Client: What are the two sequences?

Consultant: The target, a bacterial winged helix-turn-helix transcriptional regulator: MKTRENNTPALTREALESAAHCLRTLAHPIRLQIVALLLSDELTVGDLASACQVTPAAASTHLGLMKDRGILRAERRGREVYYLVDETAVSGIIDCLRNRFGQK

The starting binder, a nanobody numbered sequentially along its chain: QVQLQESGGGLVQPGGSLRLSCAASGSISSFPALGWYRQPPGKQREWVATIRLSERTEYADSVKGRFAISRDNAKNTVYLQMNDLKPEDTAVYYCNAEGLFGESWGQGTQVTVSS

Computed backbone of the complex, before any changes:
């Protein structure tokens, strides 16, 4: 059973600046699509490019940006590089978007 | 929004095989999960099989080893190969596409397994 915390952790000015930077990084349709896909599957750059209908170069640019900003991490598996969601808040953000903008 | 249309259902004897197809009106390459569900007579709809973008597949215990899900992105089609069919497999079978912000369902195809 999940209980609600009585005290919400305080957001310092530094925390607010970090949160805003993270949200700005996610504020792009292709990057939202990428993180939503990665929450439920392990995909290569090629898989993501095809699913998002962008070139592999464009997908790599978005992935690199999100990795540099701490949202994703990269893992080499053989000759392929896989990206994984590393920011714990992403699943909650995507769930919120699904609830607000999702098709019934 | 993608539209889904199932086909390939019918009447088959126990032990027989059928291959269901699900044609999509648009690209299926962006859907995180595609699947089959079924609704037996007088029962609630139940999950049968799922295939992910990564091609990973999962099956309900009742169909493991007998059913195989697959996809053809070039034809925008999902398949369910059903082998060694049993009377308890009788149901309306539905195709499902789980999108990023919603899901789509087909209208269903009847499969009847009877002597």

Client: Where is the site?

Consultant: It spans the target's helical residues Q33, A36, L37, S40, D47, S50, A51, L97 and R98, plus its loop residues D41, E42, L43, Q53, G102 and Q103. All structures and binding effects here are computed, not measured.

Client: Taking the starting nanobody as the reference, is S30->P/R52->K favourable for binding?

Consultant: Favourable, by prediction, so this mutant becomes the reference. In CDR1, P30 rests on target A51 as serine does. In CDR2, K52 keeps arginine's contact with target D41 and adds a hydrogen bond to the target's S40 backbone, while binder R56 gains a salt bridge to target E42. Those polar links may explain the gain, but neither mutation is tested alone.

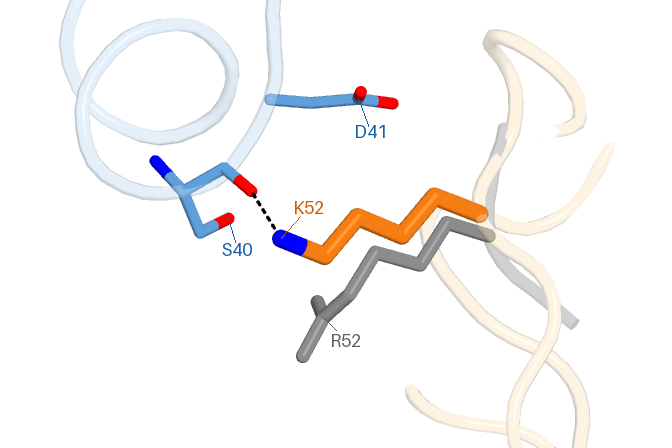
R52->K beside target S40 and D41, with old side chains gray, new ones orange and target residues blue. The close-ups each come from a single predicted structure, whose polar contacts are dashed; the description keeps to bonds found in a majority of the models.

Client: Would P30->F/R56->Y be worth keeping?

Consultant: No, predicted binding declines sharply, and no reliable pose emerges. Phenylalanine puts a large ring where proline meets target A51, and tyrosine removes the positive charge that pairs with target E42. Either could be responsible.

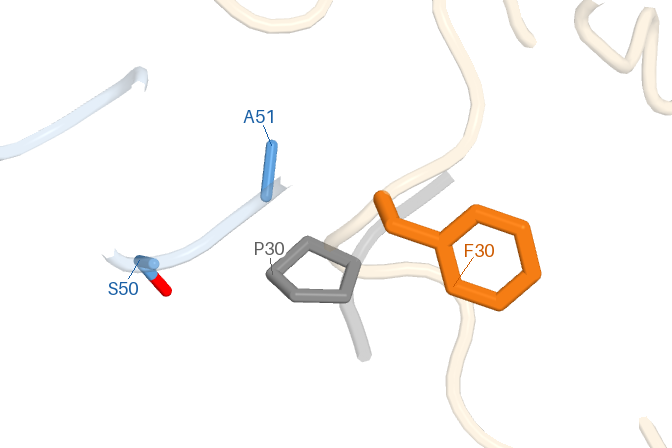
P30->F with target S50 and A51.

Client: Can K52->E/R56->E out-bind the reference?

Consultant: No, it is predicted to fall far short, with no dependable placement. In the reference, these positively charged CDR2 residues face target D41 and E42. Reversing both charges probably turns attraction into repulsion.

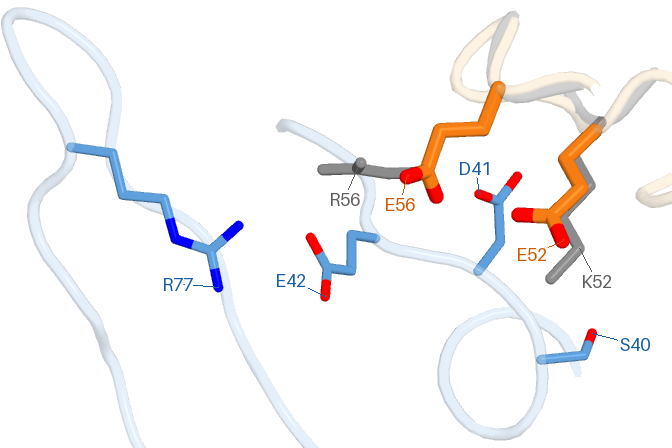
K52->E/R56->E laid onto the reference pose, with target S40, D41, E42 and R77.

Client: Does L53->I/G102->D hurt or help?

Consultant: It helps in the model, and both mutations carry forward. In CDR2, I53 retains leucine's backbone hydrogen bond to target D41 and its packing on target L43, and also reaches target D47. In CDR3, D102 grazes target Q103, where glycine has no lasting contact. Isoleucine's branching may fit the surface better, though the contributions cannot be separated.

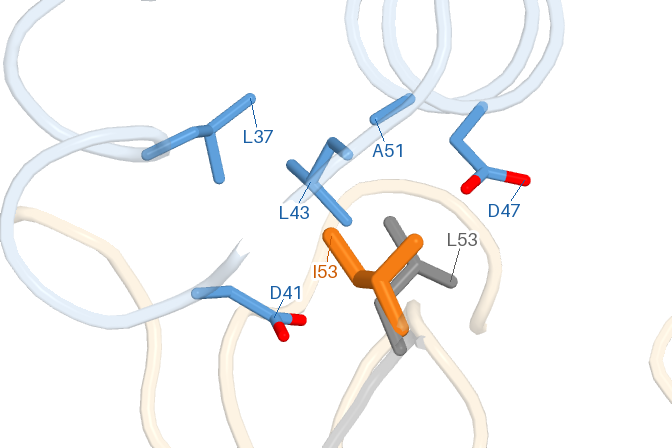
L53->I with target L37, D41, L43, D47 and A51.

Client: Is I53->K/L100->M/F101->H an improvement?

Consultant: No, a large predicted regression, leaving the pose uncertain. In the reference, CDR3 residue L100 lies on target Q33, A36 and L37, and its neighbour F101 lies on target L97 and R98. Methionine is more flexible and histidine more polar, while lysine brings a charge next to target L43. Together they plausibly weaken the hydrophobic packing of both loops.

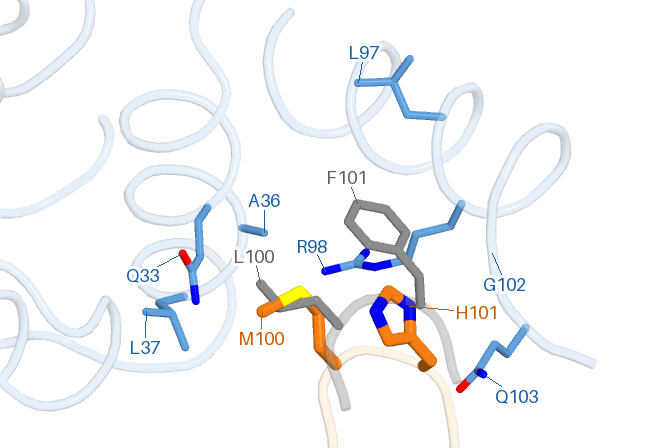
L100->M and F101->H with target Q33, A36, L37, L97, R98, G102 and Q103.

Client: Is P32->L/L100->G favourable or unfavourable?

Consultant: Strongly unfavourable in the prediction, which finds no convincing complex. Binder P32, in CDR1, and L100 both cover target L37 in the reference. Glycine removes a hydrophobic side chain and loosens CDR3, while leucine gives up proline's rigidity, so that shared cover may be lost.

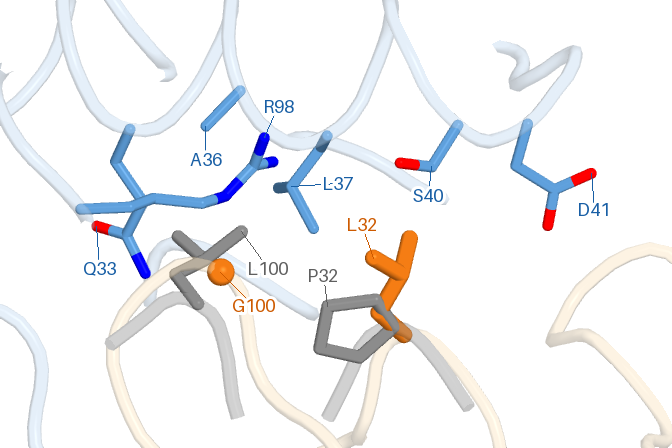
L100->G and P32->L with target Q33, A36, L37, S40, D41 and R98.

Client: If S54->Q/F101->Y were adopted, would it be worth keeping?

Consultant: No, computed binding drops steeply and the pose is unresolved. In the reference, CDR2 residue S54 hydrogen-bonds to target D41 through both backbone and side chain, a geometry that glutamine may be too long to match. Tyrosine adds a hydroxyl to the ring lying against target L97 and R98, which could also be costly.

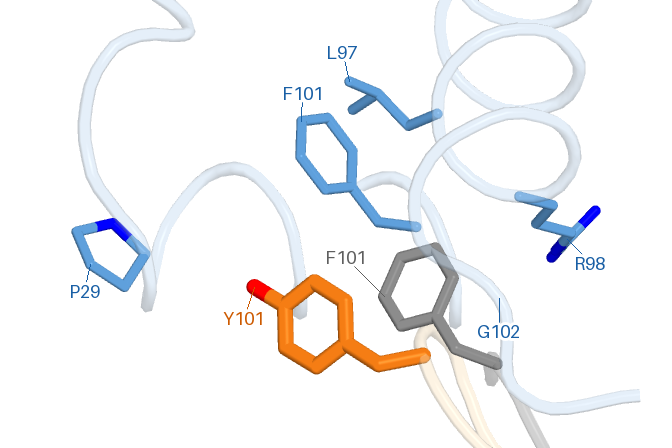
Binder F101->Y with target P29, L97, R98, F101 and G102.

Client: Can R56->P/F101->Y beat the reference?

Consultant: No, it is expected to bind far less well, again without a trustworthy pose. Proline cannot replace arginine's salt bridge and packing with target E42, and may distort CDR2. Tyrosine at binder position 101 recurs, but its partner mutation could explain the loss by itself.

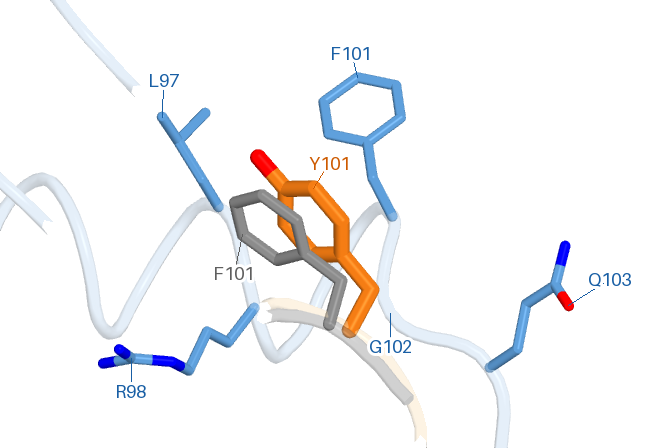
Binder F101->Y laid onto the reference pose, with target L97, R98, F101, G102 and Q103.

Client: Does I53->Y/R56->N help or hurt binding?

Consultant: It hurts, according to the model. Y53 keeps the backbone bond to target D41 and the contact with D47, but trades target L43 for A51. N56 loses the salt bridge to target E42 and only brushes D41. The nanobody still docks, so that bridge appears useful rather than indispensable.

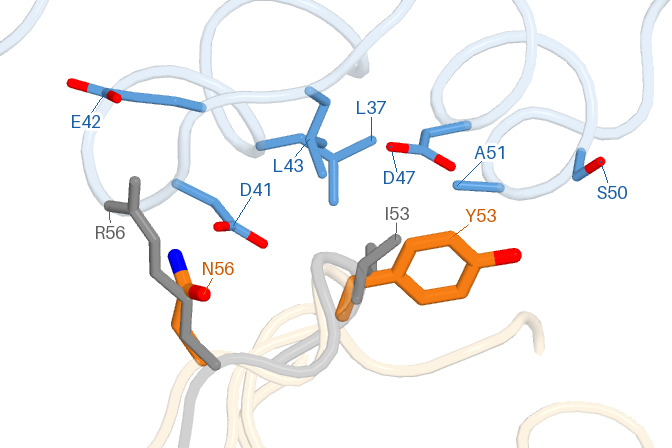
I53->Y/R56->N with target L37, D41, E42, L43, D47, S50 and A51.

Client: Does P32->F/I53->V/D102->S improve on the reference?

Consultant: No, it is a major regression in predicted binding. F32 reaches target R98 as well as L37, V53 keeps target L43 but swaps D47 for A51, and S102 sits more closely against target Q103. Binder F101 also meets the target's own F101. However, binder L100 loses target L37, and binder R56 stops packing on target E42, though it also moves clear of target R77. The larger ring at 32 may displace L100, suggesting that new contacts need not repay the loss of established ones.

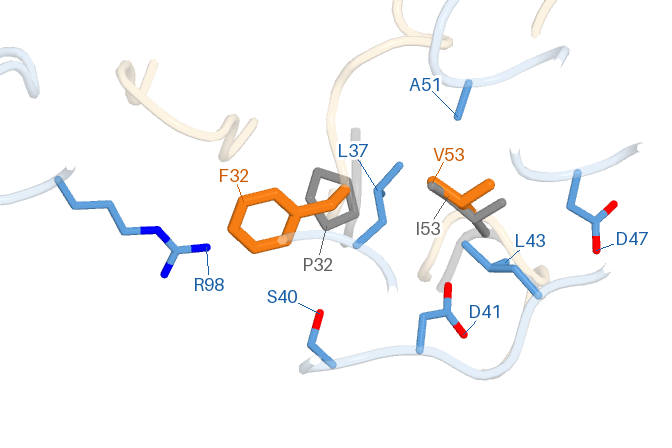
I53->V and P32->F with target L37, S40, D41, L43, D47, A51 and R98.

Client: Is S29->A/R56->K favourable for binding?

Consultant: Favourable, as modelled, making this the new reference. In CDR1, A29 skims target S50 and A51 just as serine does. K56 gives up arginine's packing on target E42 but keeps the salt bridge, and no longer sits close to the target's positive R77. Less repulsion is a reasonable explanation, although alanine may contribute.

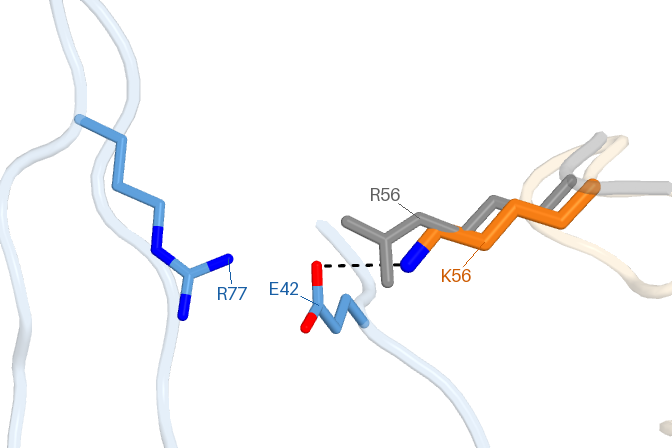
R56->K with target E42 and R77.

Client: Would S54->Y/F101->Y be worth adopting?

Consultant: No, predicted binding declines heavily, and no clear pose remains. A bulky ring replaces the small serine bonded to target D41, and a hydroxyl again approaches the surface around target L97. Every mutant with tyrosine at 101 fares badly, but each carries another suspect mutation.

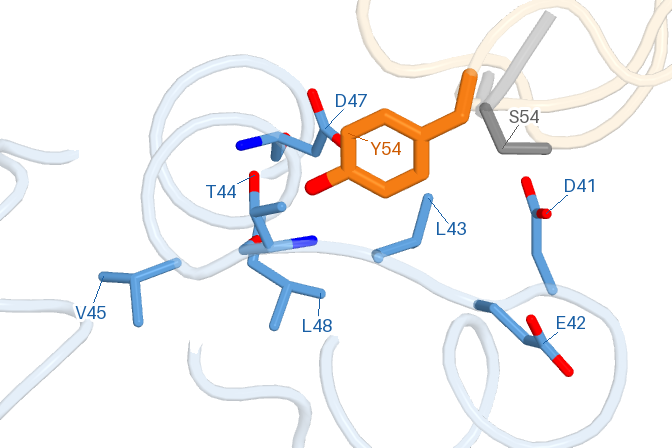
S54->Y laid onto the reference pose, with target D41, E42, L43, T44, V45, D47 and L48.

Client: Can K52->R/F101->I out-bind the reference?

Consultant: No, it falls short in the prediction. R52 makes the same contacts with target S40 and D41 as lysine, so the S40 bond is not unique to lysine. I101 keeps the backbone-to-backbone hydrogen bond with target Q103 but loses phenylalanine's packing on target L97 and R98. Binder D102 settles against target Q103, while binder I53 leaves target D47. The missing aromatic ring is the likeliest cause, though unproven.

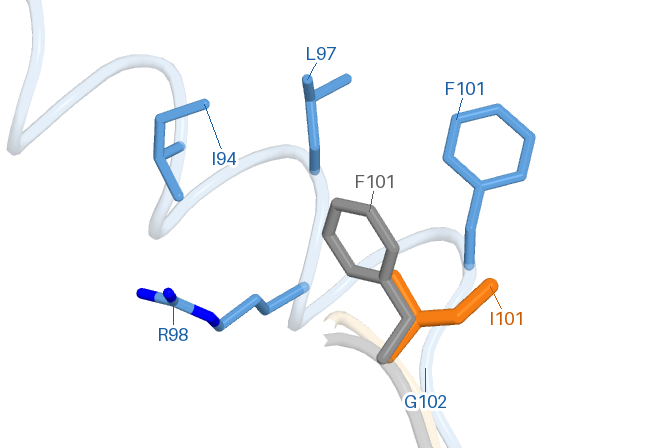
Binder F101->I with target I94, L97, R98, F101 and G102.

Client: Does P32->I/S54->Y hurt or help?

Consultant: It hurts badly in the model, which cannot place the nanobody with confidence. Isoleucine alters the compact proline contact with target L37, and tyrosine may crowd target D41. Binder F101 is untouched here, so a mutant containing Y54 can lose its pose without Y101.

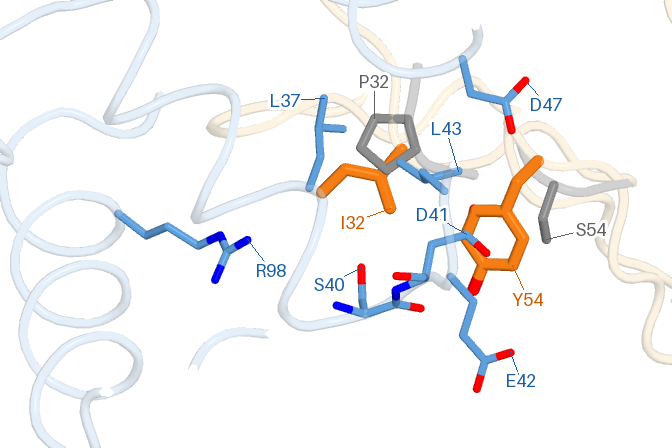
S54->Y and P32->I laid onto the reference pose, with target L37, S40, D41, E42, L43, D47 and R98.

Client: Is F31->Y/E55->R/E58->D an improvement?

Consultant: Yes, a predicted improvement, and it becomes the reference. Position 31 in CDR1 and positions 55 and 58 in CDR2 make no persistent contact with the target before or after, so contacts do not explain the gain. A more positive CDR2 might suit the target's acidic loop from a distance, but that is conjecture.

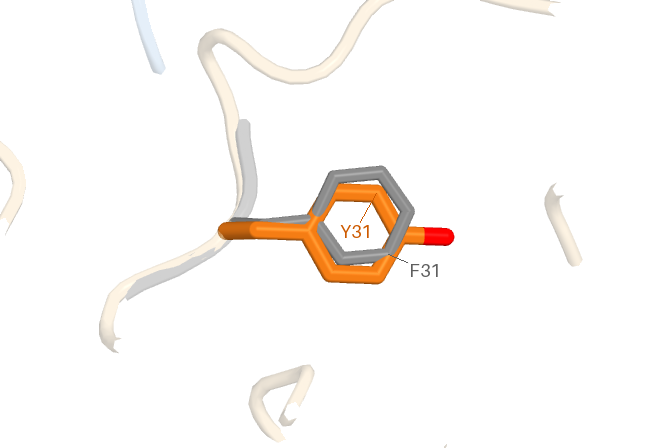
F31->Y, with no target residue near enough to be drawn.

Client: Is I53->F/S54->D/L100->N favourable or unfavourable?

Consultant: Very unfavourable by computation, with no settled pose. Phenylalanine adds bulk beside target L43, aspartate sets a negative charge against target D41, and asparagine puts a polar amide where leucine covers target A36 and L37. Any of these could disrupt the interface.

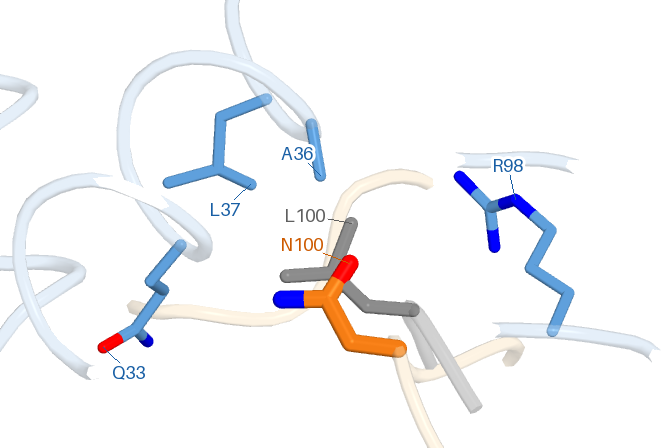
L100->N laid onto the reference pose, with target Q33, A36, L37 and R98.

Client: Would I53->N/S54->T be worth keeping?

Consultant: No, expected binding falls a long way, and the docking becomes unreliable. Asparagine replaces the hydrophobic side chain lying on target L43 and D47. Threonine retains a hydroxyl, but its extra methyl may disturb the bonding to target D41. Their separate effects are unknown.

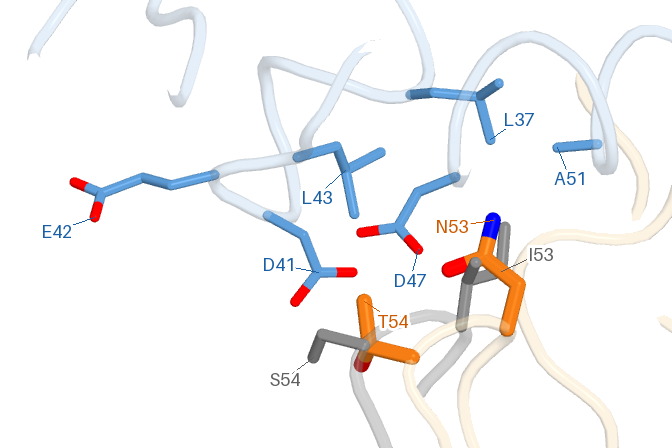
I53->N/S54->T with target L37, D41, E42, L43, D47 and A51.

Client: Which design comes out best overall?

Consultant: The one carrying S29->A/S30->P/F31->Y/R52->K/L53->I/E55->R/R56->K/E58->D/G102->D. It is predicted to bind far better than the starting nanobody, with a confidently modelled interface.

Its sequence is: QVQLQESGGGLVQPGGSLRLSCAASGSIAPYPALGWYRQPPGKQREWVATIKISRKTDYADSVKGRFAISRDNAKNTVYLQMNDLKPEDTAVYYCNAEGLFDESWGQGTQVTVSS

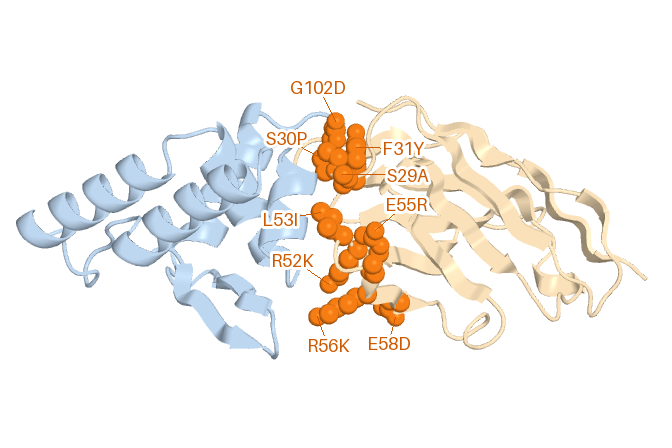
The whole final complex, with the target pale blue, the binder pale orange and side chains that differ from the start as orange spheres.

Client: What does this target want from a binder?

Consultant: The predictions favour hydrophobic cover for its helices and polar partners for its acidic loop. Binder L100 covers target Q33, A36 and L37, with compact P32 also on L37. Binder F101 lays an aromatic ring against target L97, R98 and G102. The backbones of L100 and F101 hydrogen-bond to target R98 and Q103, respectively.

In CDR2, they favour a positive side chain at 52 beside target S40 and D41, a branched hydrophobic isoleucine at 53 on target L43 and D47, and a small serine at 54 bonded to target D41. Lysine at 56 pairs with target E42 while staying clear of R77.

They argue against negative charges facing target D41 and E42, larger residues at binder positions 30, 32 and 54, polar or aromatic replacements at 53, and replacing L100 or F101. Because every mutant combines mutations, these preferences are inferred from patterns rather than established one residue at a time.